# A nanobody against a BMERB domain-containing protein

Target, a *Caenorhabditis* BMERB domain-containing protein: MSIDRGRSGTMERRQRLHDLVDLREELRDLQANLEHEELRFADAVKKRSSIMNRTDQEDSEDEDHFLESLRITEENIHSHRQKIMEIQGKIIDKKESILSLEILVKLEENR

Starting nanobody, numbered sequentially: QVQLQESGGGLVQAGGSLRLSCAASGNTDLIFSMGWYRQAPGKEREFVAAILSGGSTNYADSVKGRFTISRDNAKNTVYLQMNSLKPEDTAVYYCASFMGTYWGQGTQVTVSS

Structure prediction before any mutation:
């Protein structure tokens, strides 16, 4: 009984420790992906500022290129913003999962 | 909800320095990256600097080499060190979450000739 309980608990704890390693790796990947998207968002914002600060004389063709450039830049900003918000949500959820599992592992250490 | 409070603005001579601070409070777990934006009279608000979630920094070309963004996570505070200030840097400076969800009220920086 106690030997069987001890072995079952040891296997259960070992599985939880493996799960923690996996979750922490996934968190690191999400954090790297977040920073990648943030860099692309920063580039899009800087390009928008460059477009908005032009002082050249406008004509019909130059105005059409300006508006198209701005439209593309605004779409890129929107796309990267959405991806960033999605990744941030996944990071928050992953951190909560890690914390919950860490608490379980801690409780088992005190047995 | 997150509250952002800027400080450190003021009047300074050209060539001088200022250090802006942005203290975050409230649910700061929702803040991954922070940035500074500025708006001069009659101009569109423009990006100045950001510190990203991994600690990487990004700057507008007009301030690169003169401004430095940094973060103290223990204090939930982001700083903007502004050196070699020019009259063209005169603006209201806003602290914001990088995605633009949360904004401070702004702090005036005036650089006189």

All structures and outcomes here are computed predictions; no binding was measured.

## Contacts along the target's helices

Would dropping the nanobody mutant Phe32→Asn with Asn58→Trp mean missing a better binder? In CDR1, Phe32 packs against target Leu34, Gln88, Ile91 and Ile92. In CDR2, Asn58 touches target Ala42 and hydrogen-bonds to Lys46.

Result: No, predicted binding declines, and the starting design remains the reference. The mutant has no reliable pose, and either edit could be responsible.

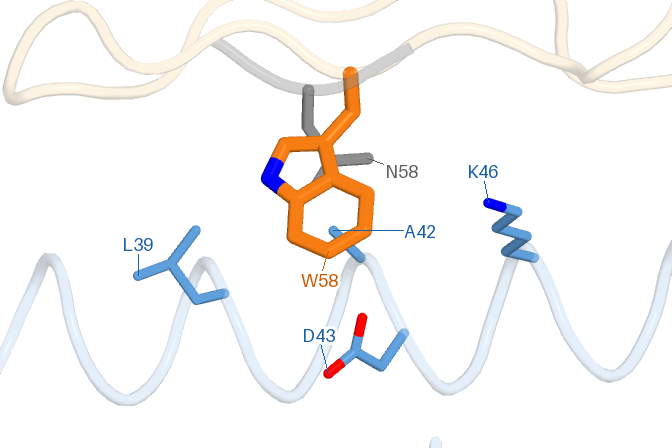
Asn58→Trp near target Ala42, Asp43 and Lys46, with the old side chain gray, the new one orange and target residues blue. Each close-up shows one of several predicted models, with close polar atoms joined by dashes; some don't hold up in repeat predictions, and the text doesn't count them.

Is binding tighter, looser or the same with Phe98→Ile? This CDR3 ring lies against target Glu38, Phe41 and Ala42.

Result: Tighter, as modelled, and this becomes the reference. Ile98 touches only target Phe41, but new contacts join Gly55 to target Glu35, Asn58 to target Asp43 and Met99 to target Met85. The smaller side chain may let both loops settle closer.

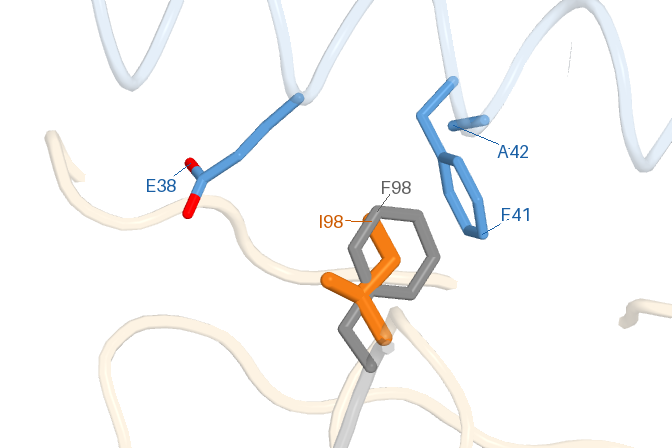
Phe98→Ile beside target Glu38, Phe41 and Ala42.

What verdict would you give Asn58→Leu with Tyr59→Met? Asn58 touches target Ala42 and hydrogen-bonds to Asp43 and Lys46, while Tyr59 bonds to that lysine through its backbone.

Result: Favourable; predicted binding goes up, and both edits join the reference. Leu58 packs against all three target residues, Met59 keeps the backbone bond, and framework Asp61 gains a salt bridge to target Lys46. Nonpolar packing may suit this patch, though neither edit is isolated.

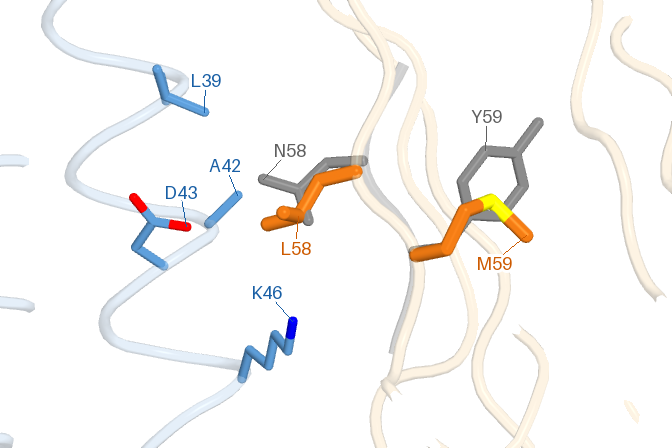
Asn58→Leu and Tyr59→Met near target Ala42, Asp43 and Lys46.

What happens to affinity with Met99→Phe? In CDR3, Met99 nestles among target Phe41, Arg81, Ile84 and Met85, with a backbone bond to Arg81.

Result: Predicted affinity falls sharply, and no dependable pose emerges. A rigid ring probably cannot fit where flexible methionine does.

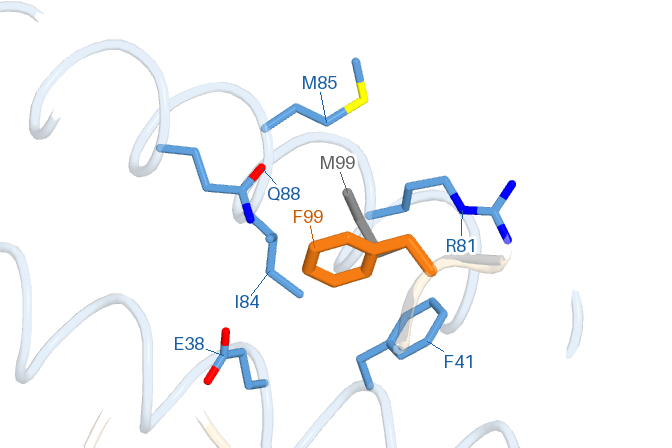
Met99→Phe among target Phe41, Arg81, Ile84 and Met85.

## Around target Glu35 and Arg48

Verdict on Leu52→Ala with Gly100→Glu? In CDR2, Leu52 packs against target Glu35, Glu38 and Leu39. In CDR3, Gly100 has no lasting contact.

Result: Beneficial in the prediction, and both are carried forward. Ala52 still touches target Glu35 and Leu39, and Glu100 forms a salt bridge with target Arg48. Ser56 reaches target Leu39 and framework Glu44 bonds to target Asn53, while Phe32 loses much of its packing. Reduced crowding, the charge pair or both could explain the gain.

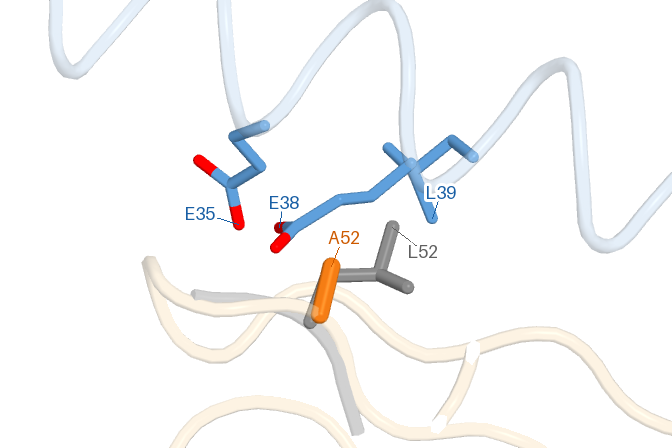
Leu52→Ala beside target Glu35, Glu38 and Leu39.

Would skipping Ala52→Ser mean missing a better binder? Ala52 rests against target Glu35 and Leu39.

Result: No, modelled binding declines. Serine keeps that packing and hydrogen-bonds to target Glu35, but the Gly54 and Gly55 backbones lose their bonds to it. The hydroxyl may compete with the loop for the same carboxylate.

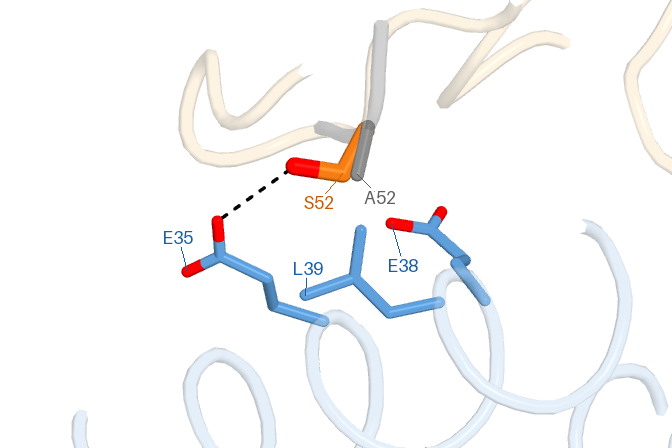
Ala52→Ser beside target Glu35, Glu38 and Leu39.

Tighter, looser or the same for Gly54→Asp with Ser56→Thr? Both CDR2 backbones bond to target Glu35, as does the side chain of Ser56, which also touches target Leu39.

Result: Much looser by prediction, with no trustworthy pose. Aspartate may repel target Glu35, or branched threonine may crowd the turn.

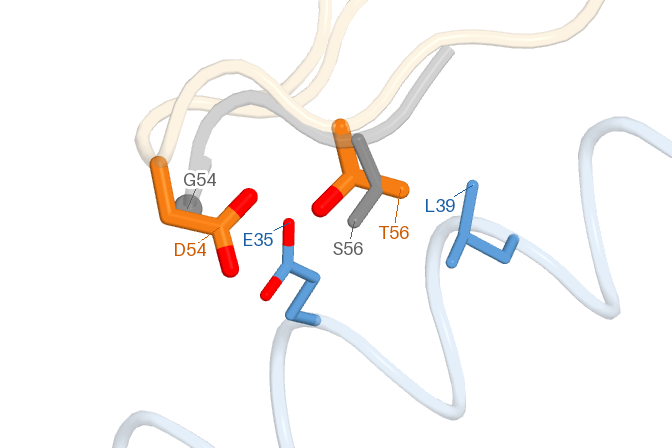
Gly54→Asp and Ser56→Thr, laid onto the reference pose beside target Glu35 and Leu39.

How would you judge Ser53→Arg with Ser56→Asn? In CDR2, Ser53 bonds to target Glu38 through both backbone and side chain, as Ser56 does to target Glu35.

Result: Strongly unfavourable; predicted binding goes far down. Arg53 finds no stable partner despite the nearby acids. Asn56 keeps only a side-chain bond to target Glu35, and Gly55 loses its bond. Fit seems to outweigh charge, though the edits are not separated.

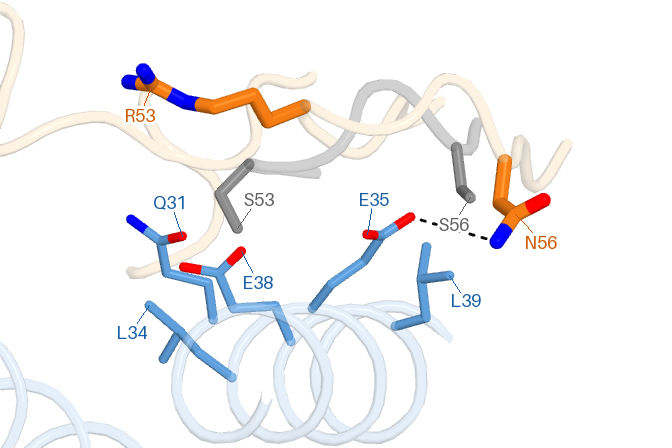
Ser53→Arg and Ser56→Asn near target Glu35, Glu38 and Leu39.

## CDR3 and the neighbouring CDR2 loop

How does affinity respond to Glu100→Thr with Thr101→Asp? Glu100 pairs with target Arg48, while its CDR3 neighbour Thr101 has no regular partner.

Result: Computed affinity falls steeply. Neither new residue holds a contact, and Glu44 loses its bond to target Asn53. The missing salt bridge is a likely cause, and an acid one position along does not restore it.

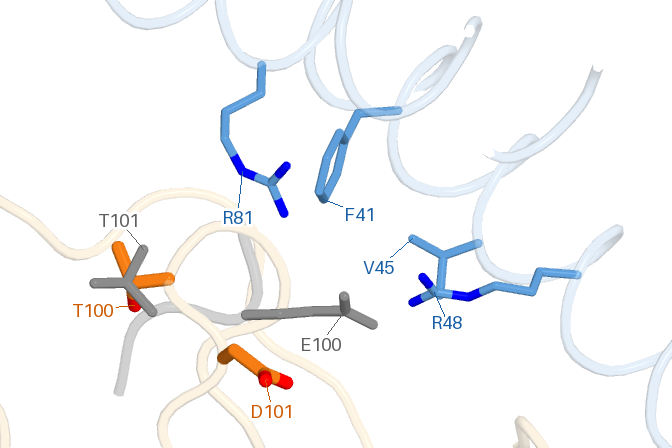
Glu100→Thr and Thr101→Asp near target Arg48 and Arg81.

Verdict on Ala52→Lys? The alanine's methyl group sits against target Glu35 and Leu39.

Result: Severely detrimental in the model, which finds no convincing pose. Lysine could complement the target's glutamates, but its long, charged side chain probably cannot be buried here.

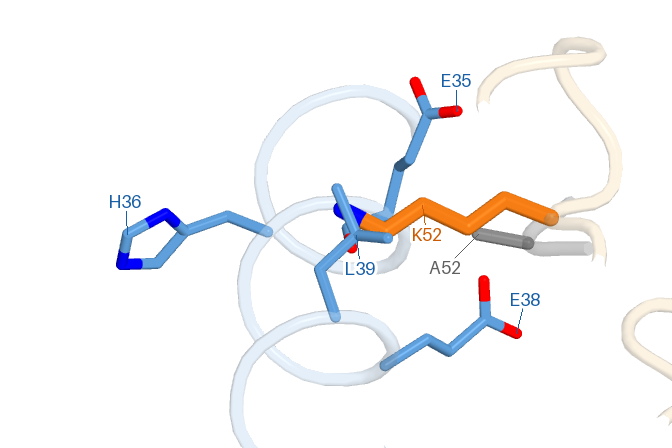
Ala52→Lys, laid onto the reference pose near target Glu35, Glu38 and Leu39.

Would leaving out Gly54→Asn with Ile98→Met mean missing a better binder? Gly54 bonds to target Glu35 through its backbone, and Ile98 now rests on target Glu38.

Result: No, predicted binding declines greatly. Asn54 bonds to target Glu35 through its side chain, Met98 touches target Glu38 and Phe41, and Glu100 gains a salt bridge to target Arg81. However, Ala52 and Gly55 both let go of target Glu35. A distorted turn may outweigh the gains, though either edit could contribute.

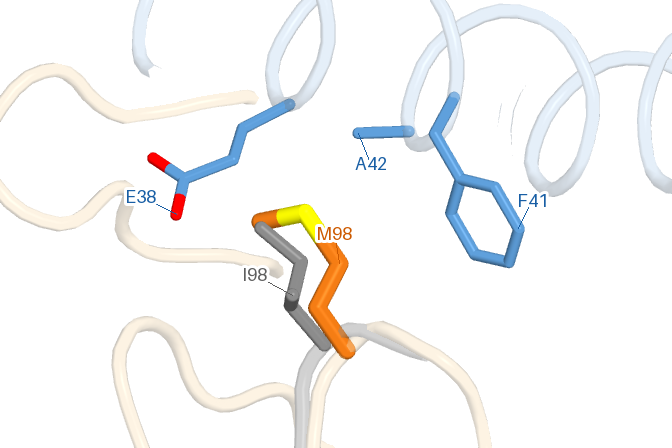
Ile98→Met beside target Glu38, Phe41 and Ala42.

Does Ser53→Met make binding tighter, looser or the same? Ser53 holds target Glu38 with its backbone and hydroxyl.

Result: Far looser, as predicted. Met53 makes no steady contact, and Gly54 and Gly55 lose their bonds to target Glu35. This lone edit suggests that the serine anchors the whole turn.

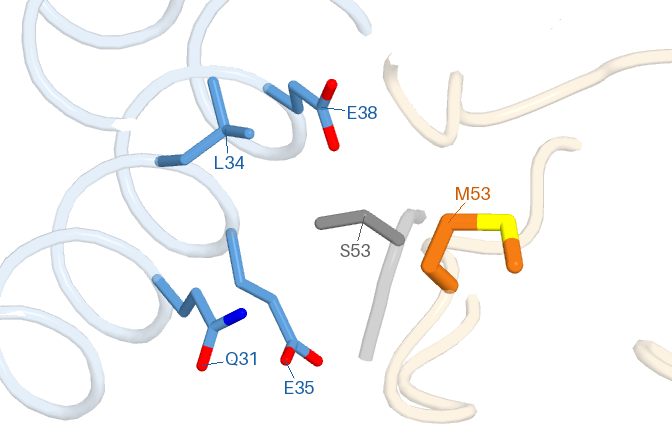
Ser53→Met near target Leu34, Glu35 and Glu38.

What verdict would you give Gly55→Asn with Ile98→Phe? The Gly55 backbone bonds to target Glu35, and Ile98 touches target Glu38.

Result: Unfavourable; modelled binding goes down. Asn55 only grazes target Glu35, while Phe98 covers target Glu38, Phe41 and Ala42 again. The earlier comparison favoured isoleucine over phenylalanine, so both edits may carry a cost.

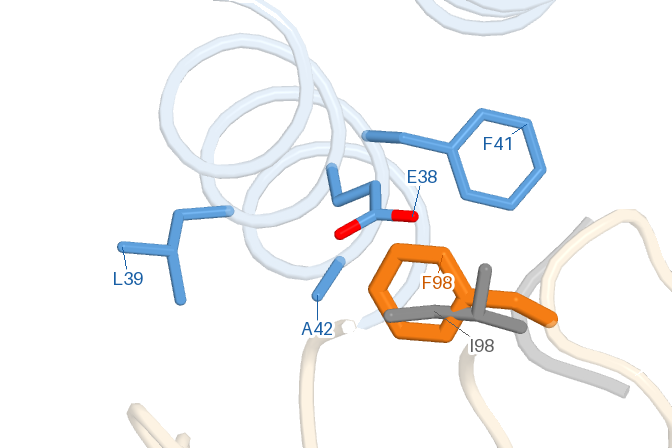
Ile98→Phe beside target Glu38, Phe41 and Ala42.

## The CDR2 turn and its flanks

What happens to affinity with Ala52→Gly and Met59→Tyr? Ala52 packs against target Glu35 and Leu39, and the Met59 backbone bonds to target Lys46.

Result: Predicted affinity falls. Gly52 merely brushes the target, while Tyr59 keeps the backbone bond. Lost packing is one possibility, but the contacts do not settle which edit matters.

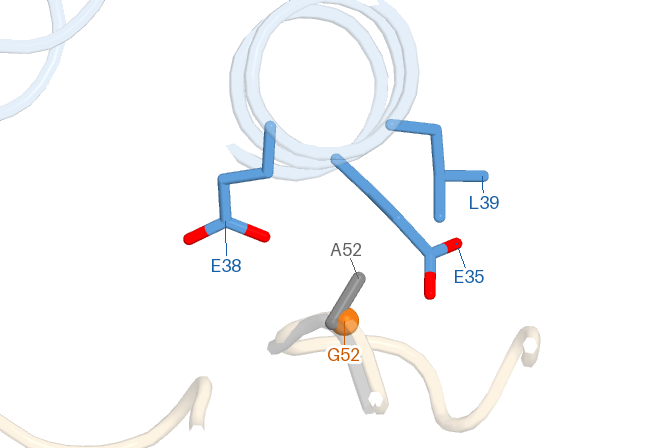
Ala52→Gly beside target Glu35, Glu38 and Leu39.

Verdict on Ser53→Phe? The serine's backbone and side chain both bond to target Glu38.

Result: Highly detrimental to predicted binding. The ring finds no lasting contact, and Gly54 and Gly55 release target Glu35. As with methionine, a bulky nonpolar group apparently cannot replace the hydroxyl.

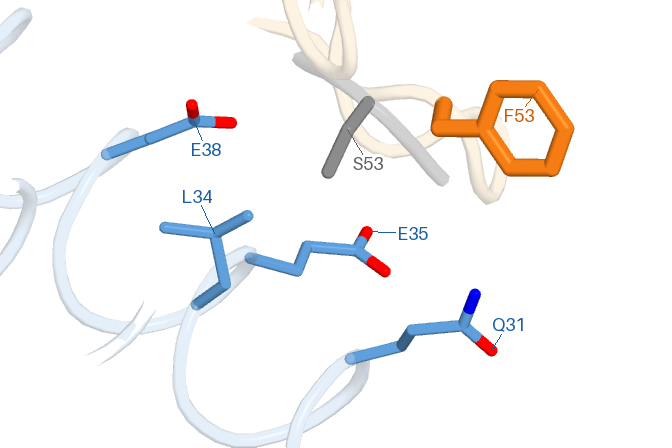
Ser53→Phe near target Leu34, Glu35 and Glu38.

Would dropping Ser53→Asp with Ile98→Leu mean missing a better binder? Both original residues meet target Glu38, Ser53 by hydrogen bonds and Ile98 by packing.

Result: No, computed binding declines steeply. Asp53 touches target Leu34 and keeps the backbone bond to Glu38, but the side-chain bond is gone. Leu98 spreads over target Glu38, Phe41 and Ala42. Placing an acid beside an acid is a plausible cause, though leucine's share is unknown.

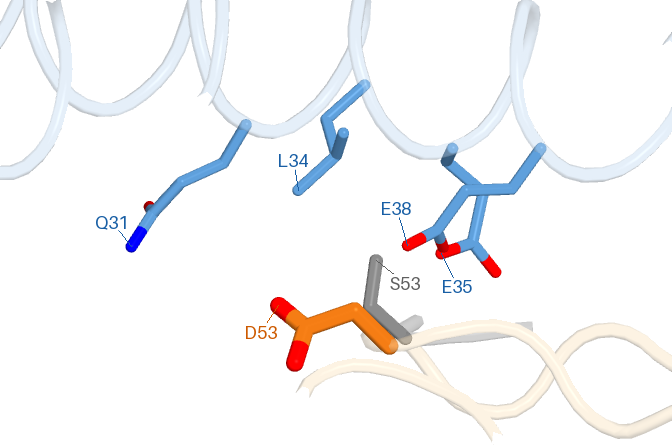
Ser53→Asp near target Leu34, Glu35 and Glu38.

Tighter, looser or the same for Ser53→Arg with Glu100→Thr? Ser53 bonds to target Glu38, and Glu100 pairs with target Arg48.

Result: Much looser in the prediction, without a credible pose. Removing polar anchors from two loops together probably leaves too little to orient the nanobody.

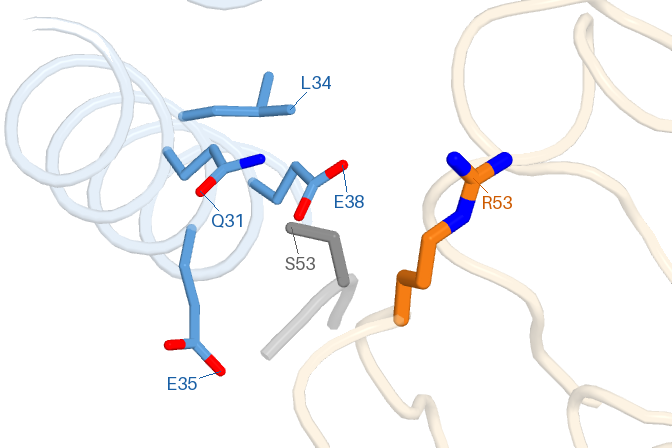
Ser53→Arg, laid onto the reference pose near target Leu34, Glu35 and Glu38.

How would you judge Ala52→Gly with Ser56→Gly? Both residues touch target Leu39 and Glu35, with Ser56 bonding to the glutamate through backbone and side chain.

Result: Neutral; predicted binding is about flat, and the reference stays. Gly52 makes only faint contact, while Gly56 keeps the backbone bond to target Glu35. That bond may matter more than the hydroxyl. Gly52 is tolerated here, which hints that Tyr59 contributed to the earlier decline.

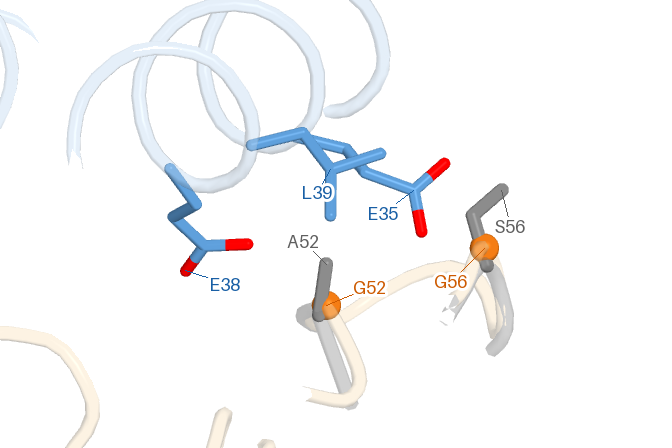
Ala52→Gly and Ser56→Gly beside target Glu35, Glu38 and Leu39.

## The whole interface

The best design carries Leu52→Ala, Asn58→Leu, Tyr59→Met, Phe98→Ile and Gly100→Glu. It is predicted to bind far better than the start, with a confidently modelled interface.

Final nanobody: QVQLQESGGGLVQAGGSLRLSCAASGNTDLIFSMGWYRQAPGKEREFVAAIASGGSTLMADSVKGRFTISRDNAKNTVYLQMNSLKPEDTAVYYCASIMETYWGQGTQVTVSS

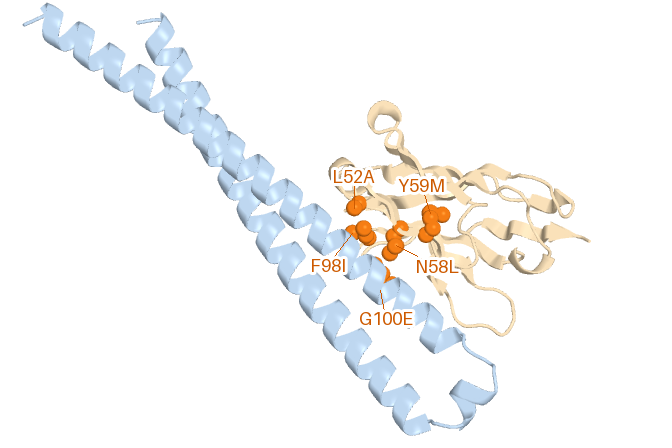
The final complex, with the target pale blue, the nanobody pale orange and changed side chains as orange spheres.

The predictions favor a compact CDR2 turn against target Glu35 and Glu38. Ser53 supplies a small hydrogen-bond donor, joined by Ser33 from CDR1, while the backbones of Gly54, Gly55 and Ser56 hold target Glu35. Position 52 suits alanine, though glycine is tolerated alongside Gly56.

Further along, the favoured design sets nonpolar Leu58 against target Ala42, Asp43 and Lys46, with the Met59 backbone and acidic Asp61 holding that lysine. Framework Tyr37, Glu44 and Phe47 cover the target from Val45 to Asn53. In CDR3, the predictions favor compact Ile98, flexible Met99 against target Arg81, Ile84 and Met85, and acidic Glu100 facing target Arg48.

They argue against replacing Ser53, putting serine or lysine at 52, and placing phenylalanine at 98 or 99. On evidence from paired edits only, they also discourage enlarging residues 54 to 56 or removing the charge at 100.